Side-chain choices for a nanobody against CysJ

The binder covers a surface of beta strands, with neighbouring loops and a short stretch of helix, on the sulfite reductase [NADPH] flavoprotein alpha-component (CysJ) of Buchnera aphidicola subsp. Schizaphis graminum.

Target sequence: YKPAVATVLLNQKITGRNSTKDVHHIELDITNSNIVYTPGDALGVWYQNSSQLIKQILKLLSIRISDKVKVKDKIITIFEALKKNFELTTNTKHIIQKYTDVTQNKFLKKIISDNKKLNNYVKKTPLLKMIYDHPKKLSSQQLISILRPLKPRLYSISSSQSEMNDEVHITVGVVKKQISGTIHLGGSSSYLSQFLKIDDSVKIFVEEKSNFRLP

Starting nanobody: QVQLVESGGGMVQPGGSLRLSCAASGFTFSDYMMAWVRRAPGKGPEWVSDISGSGDSTSYADSVKGRFTISRDNAKNTLYLQMNSLKPEDTALYYCVREYYEHFETHWSWGQGTQVTVSS

Predicted starting complex, target first:
């Protein structure tokens, strides 16, 4: 499915001052995108990783922010590569395996040798926590070899195109976690809630749900 | 697969009461925070109330405090919103929503909504 570009019309916190939740309602202008959606479809959003998250990872791995890497056909800094091209929050079995191979970490070797331990570790340990617990000096190329390509995040569409033909609306909850005394934000939720402003462009697509929604 | 089915909406006069229900299925209900969100004609959504998975922690929008009560029955997989002293401003489509996390991102499952109309 080809991505389209939408323009932010509204980004509004909709939870009250007494709520423990930070939830944003986001309205996107799709007038010129040729997007068509129906109830039950999801909106895919390509997000950018925060500068804070990138700097934390690079510091823990002793990588200079200005190092160059090749991504597809382009040579760019490692900072730029991590911002748009790679998953930095989600951990997977593949990532854990590669990190273990590159670092030769003894604790992680025990984890990957036991499927139950590995499954549990994947569920409980975001990428930053794994690197924080088991830091190692890496080259920029080694880091790129460990990471997975950035995947868009899916959000349930909260609007009807029959009522709002030129708009699509989504609801985003802000993810905050405290790791080692610092607050770490979710990749997509922080991008959508904190970095997107009115009139900014965002790259999107519609994922049609062959949903078995009962009336 | 997750299903959220709202019921209990309808027409009521100002000062009246309604009780909304949301029947949940396809997930372990008690593990998830639930909320009511409403959308009035021509207005953006409003986060009305939320409740923790255990039911121990609740919150309300200022506009409904003292009039609305969120509750849940985890044995019946049902979320409730008791609405008292209803005002014309409460007229809206009311949605049951479930918060969940996937890959460290917050997501929402939405019901289809139930209409509440407060008019004389």
């Amino acid at each position: 499915y080809k991505p389209a570009v939408a323009t932010v019309l509204l980004n509004q916190k909709i939870t009250g001052r007494n709520s423990t939740k930070d939830v944003h309602h986001i309205e996107l202008d799709i007038t010129n995108s040729n997007i068509v959606y129906t109830p039950g479809d999801a909106l895919g959003v390509w997000y950018q990783n925060s500068s804070q998250l990138i700097k934390q990872i690079l510091k823990l791995l002793s990588i200079r922010i200005s190092d160059k890497v090749k991504v597809k056909d382009k040579i760019i800094t490692i900072f730029e590569a991590l911002k748009k091209n790679f998953e930095l929050t989600t951990n997977t079995k593949h990532i854990i395996q590669k990190y273990t191979d590159v670092t030769q970490n003894k604790f992680l070797k025990k984890i990957i040798s036991d499927n139950k331990k590995l499954n549990n570790y994947v569920k409980k340990t975001p990428l930053l926590k794994m690197i924080y617990d088991h830091p190692k000096k890496l080259s920029s190329q080694q880091l790129i070899s460990i990471l997975r390509p950035l995947k868009p995040r899916l959000y349930s569409i909260s609007s009807s195109q029959s009522e709002m033909n030129d708009e699509v609306h989504i609801t985003v909850g802000v993810v905050k976690k405290q790791i080692s005394g610092t607050i770490h934000l979710g990749g997509s939720s922080s991008y959508l809630s904190q970095f997107l402003k009115i009139d900014d462009s965002v790259k999107i697509f519609v994922e049609e749900k062959s949903n078995f929604r009962l009336p | 697969q997750v299903q959220l089915v709202e019921s209990g909406g309808g027409m009521v006069q100002p000062g009246g009461s309604l009780r909304l229900s949301c029947a949940a299925s396809g997930f372990t209900f008690s593990d998830y925070m639930m909320a009511w969100v409403r959308r009035a004609p021509g207005k953006g959504p409003e986060w009305v109330s939320d409740i923790s998975g255990s039911g121990d922690s609740t919150s309300y929008a200022d506009s409904v405090k003292g009039r609305f009560t969120i509750s849940r029955d985890n044995a019946k997989n049902t979320l409730y919103l008791q609405m008292n002293s209803l005002k014309p401003e409460d007229t809206a489509l009311y949605y049951c929503v479930r918060e969940y996390y996937e890959h460290f991102e917050t997501h929402w499952s939405w019901g289809q909504g139930t209409q509440v109309t407060v008019s004389s």

All structures and outcomes here are computed predictions, plausible but untested by experiment. Residues are numbered sequentially along each chain, not by an antibody scheme. Each step makes one mutation in the template, the best design so far. The first template is the starting nanobody, which has no reliable placement on the target.

1. What does M to Q at position 33, in the binder's CDR1 loop, do? With the template unplaced, M33 has no assignable contacts. Result: Predicted affinity is about the same, and the template stays. The variant also lacks a dependable pose, so it says little about this position.

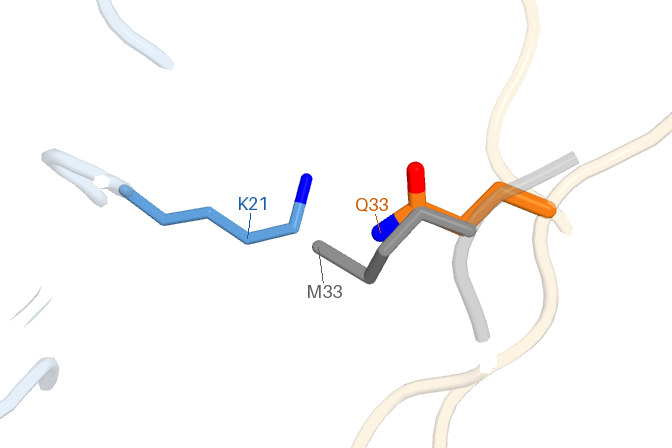
M to Q at position 33 near target K21, with the old side chain gray, the new one orange and the target blue. Only one of the repeated predictions is pictured each time, with dashes for its possible hydrogen bonds; the description keeps to bonds found in a majority of the models.

2. What about H to W at position 107, in CDR3? H107 likewise has no defined partners. Result: There is no real change in predicted affinity, and H107 stays. The larger ring leaves the binder's placement uncertain.

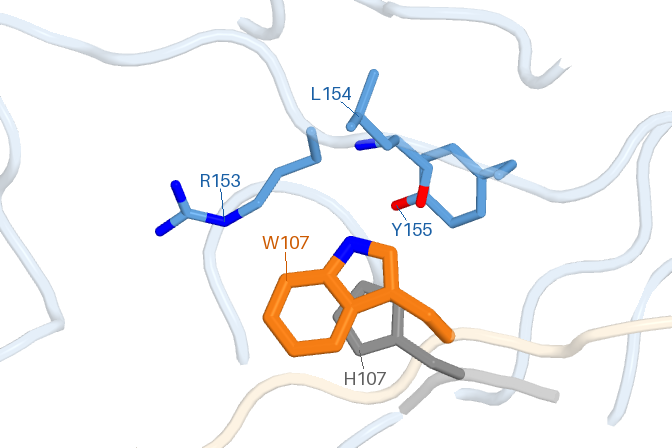
H to W at position 107, with target R153, L154 and Y155.

3. How does H to Y at position 107 fare, from the same unplaced template? Result: Predicted affinity is far higher, and this variant becomes the template. The binder now takes a definite pose, with Y107 against target strand residues R153, L154 and Y155. Tyrosine's ring probably fits this patch in a way that smaller histidine and bulkier tryptophan do not.

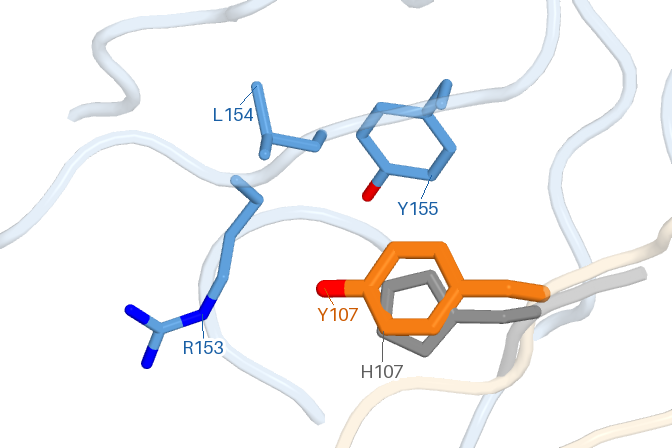
H to Y at position 107, with target R153, L154 and Y155.

4. Does F to Y at position 104, in CDR3, matter? F104 rests against target T89, P126, V175, H184, L185 and G186. Result: Predicted affinity holds about level, so F104 stays. Tyrosine keeps these partners except V175 and G186. Among other shifts, binder Y101 gains a hydrogen bond to target K177, while binder E105 loses its salt bridge to target R153. The gains and losses may cancel.

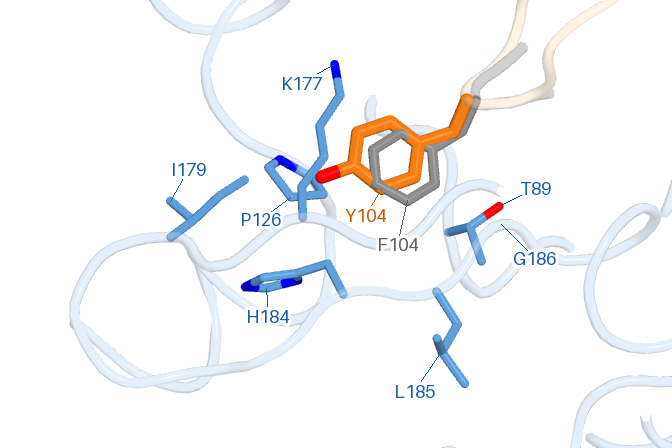
F to Y at position 104, with target residues including T89, P126, H184 and L185.

5. What follows from M to K at position 33? In the current template, M33 lies against target K21. Result: The variant has lower predicted affinity and is set aside. K33 puts a positive charge close to that of K21, and the salt bridge from binder E105 to target R153 is lost. Repulsion likely outweighs the contacts gained by binder W47 and D50.

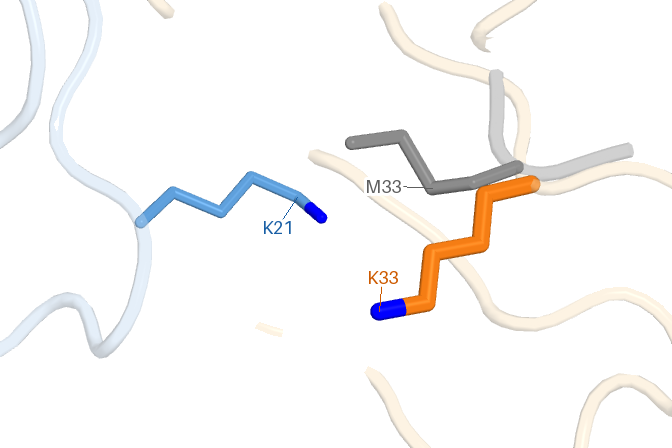
M to K at position 33, with target K21.

6. What happens with Y to I at position 107, where the ring meets target R153, L154 and Y155? Result: Predicted affinity is far lower, and Y107 is retained. The binder can no longer be placed with confidence. Hydrophobicity alone seems insufficient here, as branched isoleucine offers neither tyrosine's flat face nor its hydroxyl.

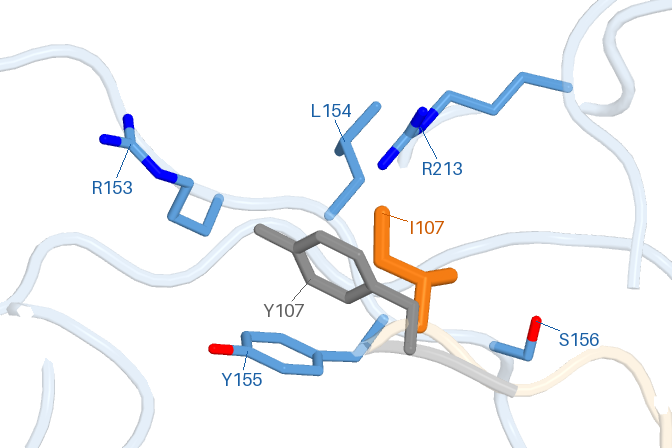
Y to I at position 107, with target R153, L154, Y155, S156 and R213.

7. How does M to N at position 33 compare, again replacing the methionine that touches target K21? Result: Predicted affinity is higher, and N33 enters the template. Asparagine only grazes K21, but elsewhere binder W47 gains a backbone hydrogen bond with target I14, binder Y101 bonds to target K177, and binder W108 reaches K21. A short, neutral side chain may leave room for the surrounding interface to settle.

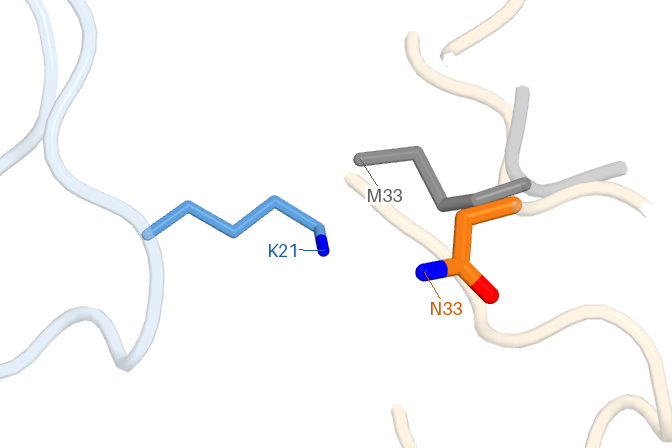
M to N at position 33, with target K21.

8. What is the effect of W to S at position 108, in CDR3? W108 contacts target K21, V23 and T171. Result: Predicted affinity comes out far lower, and the template stands. Serine hydrogen-bonds to target T171 and, through its backbone, to target S156, but the ring's packing is gone, as are hydrogen bonds elsewhere to target R153, H169 and K177. The new polar contacts apparently cannot replace a large nonpolar surface.

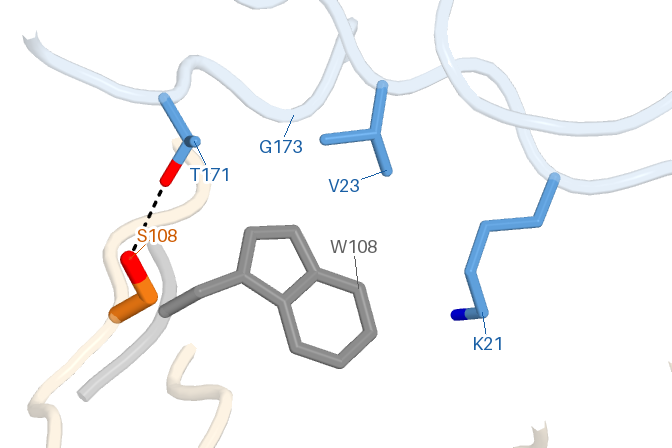
W to S at position 108, with target K21, V23, T171 and G173.

9. And W to Q at position 108, replacing the same ring on target K21, V23 and T171? Result: This gives lower predicted affinity and is not kept. The backbone of Q108 bonds to target S156, but its side chain does not reproduce the packing. A flexible, polar group is probably a poor cover for these strands.

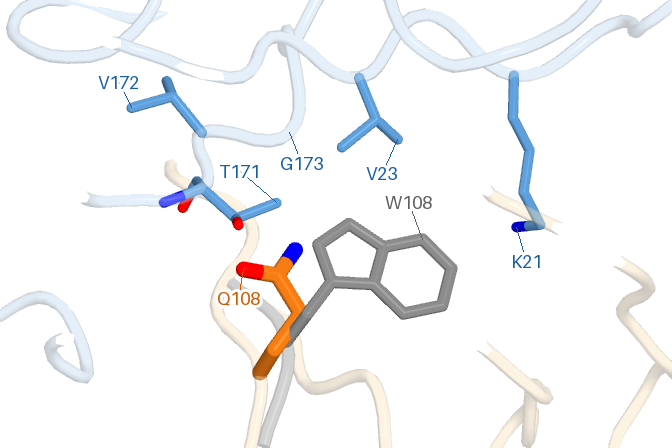
W to Q at position 108, with target K21, V23, T171, V172 and G173.

10. What does Y to V at position 100, in CDR3, bring? Y100 leans on target L214 and P215. Result: Far lower predicted affinity leaves Y100 in place. Valine scarcely reaches L214, and binder framework residues P45 and W47 lose, respectively, packing and a backbone hydrogen bond with target I14. Despite some new contacts elsewhere, the shorter side chain may unsettle how the whole binder sits.

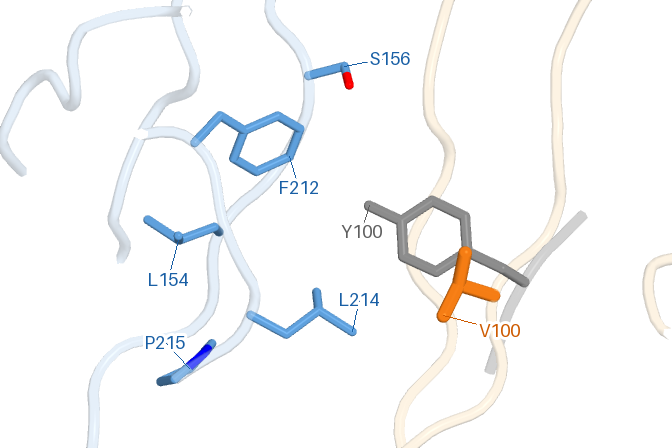
Y to V at position 100, with target L154, S156, F212, L214 and P215.

11. How does the design respond to W to F at position 108? The tryptophan still touches target K21, V23 and T171. Result: Predicted affinity is higher, and F108 is carried forward. It lies on target V23, T171, V172 and G173 and makes a backbone hydrogen bond to target S156, though binder Y101 loses its bond to target K177. Serine and glutamine also make the S156 bond, so the advantage more likely comes from a compact ring fitting the strands.

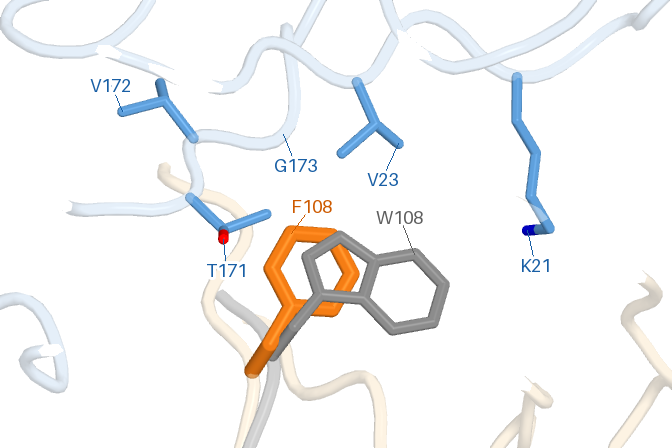
W to F at position 108, with target K21, V23, T171, V172 and G173.

12. What comes of D to Q at position 50, in CDR2? D50 sits against target K21. Result: Predicted affinity is slightly lower, so D50 remains. Glutamine still touches K21, and new contacts appear elsewhere, including a salt bridge from binder R39 to target E27. The contacts do not explain the dip, although removing a negative charge near the lysine may contribute.

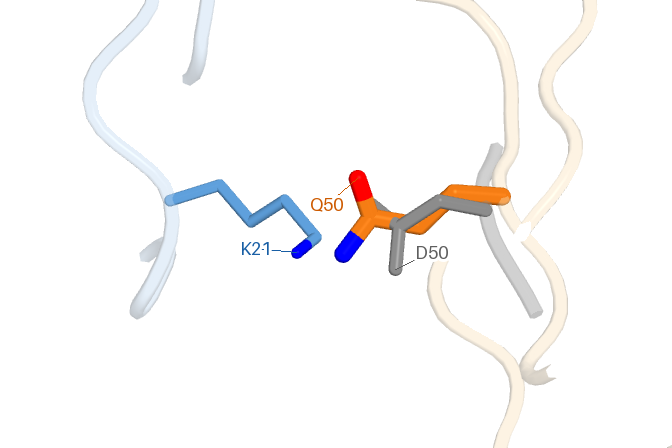
D to Q at position 50, with target K21.

13. Where does F to W at position 104 lead? F104 now contacts target T89, P126, V175, K177, H184, L185 and G186. Result: Predicted affinity is essentially unchanged, and the template keeps F104. Tryptophan holds most of this packing, reaches target I179 and hydrogen-bonds to the backbone of target L185. Small losses at binder W47, Y107 and F108 may offset those additions.

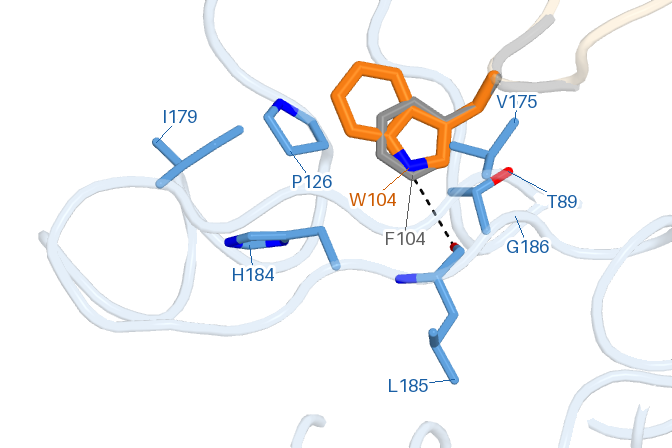
F to W at position 104, with target residues including P126, V175, I179 and L185.

14. What does F to K at position 104 do in that same pocket, lined by target P126, V175 and L185? Result: With lysine, predicted affinity is lower, and the mutation is dropped. K104 packs only against target T90, and binder Y107 loses contact with target R153 and L154. The pocket appears to accept various aromatic rings more readily than a charged chain.

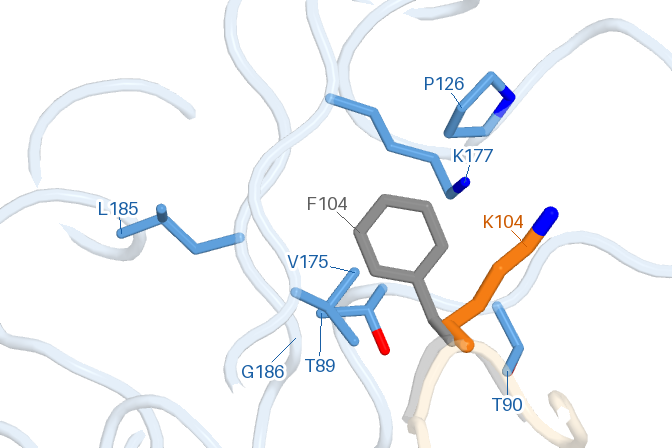
F to K at position 104, with target residues including T89, T90, P126 and V175.

The best design overall comes from step 11 and carries N33, Y107 and F108. Its predicted affinity is far higher than the start's, and its interface is modelled with confidence.

Final sequence: QVQLVESGGGMVQPGGSLRLSCAASGFTFSDYNMAWVRRAPGKGPEWVSDISGSGDSTSYADSVKGRFTISRDNAKNTLYLQMNSLKPEDTALYYCVREYYEHFETYFSWGQGTQVTVSS

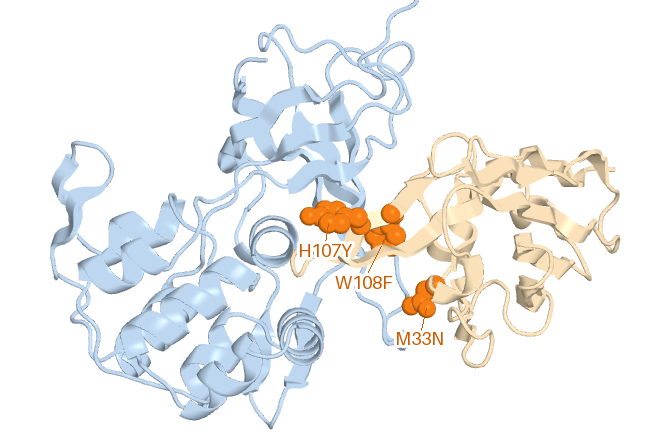
The final complex, with the target pale blue, the binder pale orange and the side chains that differ from the start as orange spheres.

Against this target, the predictions favor an interface carried by aromatic residues in CDR3: tyrosine at binder position 107 on target R153 to Y155, phenylalanine at 108 on target V23 and T171 to G173, any of F, Y or W at 104, and tyrosine over valine at 100. Around them, binder E105 forms a salt bridge with target R153 and hydrogen bonds with target G187 to S189, while binder T106 and W47 pair backbones with target G173 and I14, although no step tests these binder residues.

Beside target K21, the predictions favor a short, neutral asparagine at binder position 33 and, slightly, aspartate over glutamine at 50. They argue against lysine at 33 or 104, serine or glutamine at 108, and histidine, tryptophan or isoleucine at 107.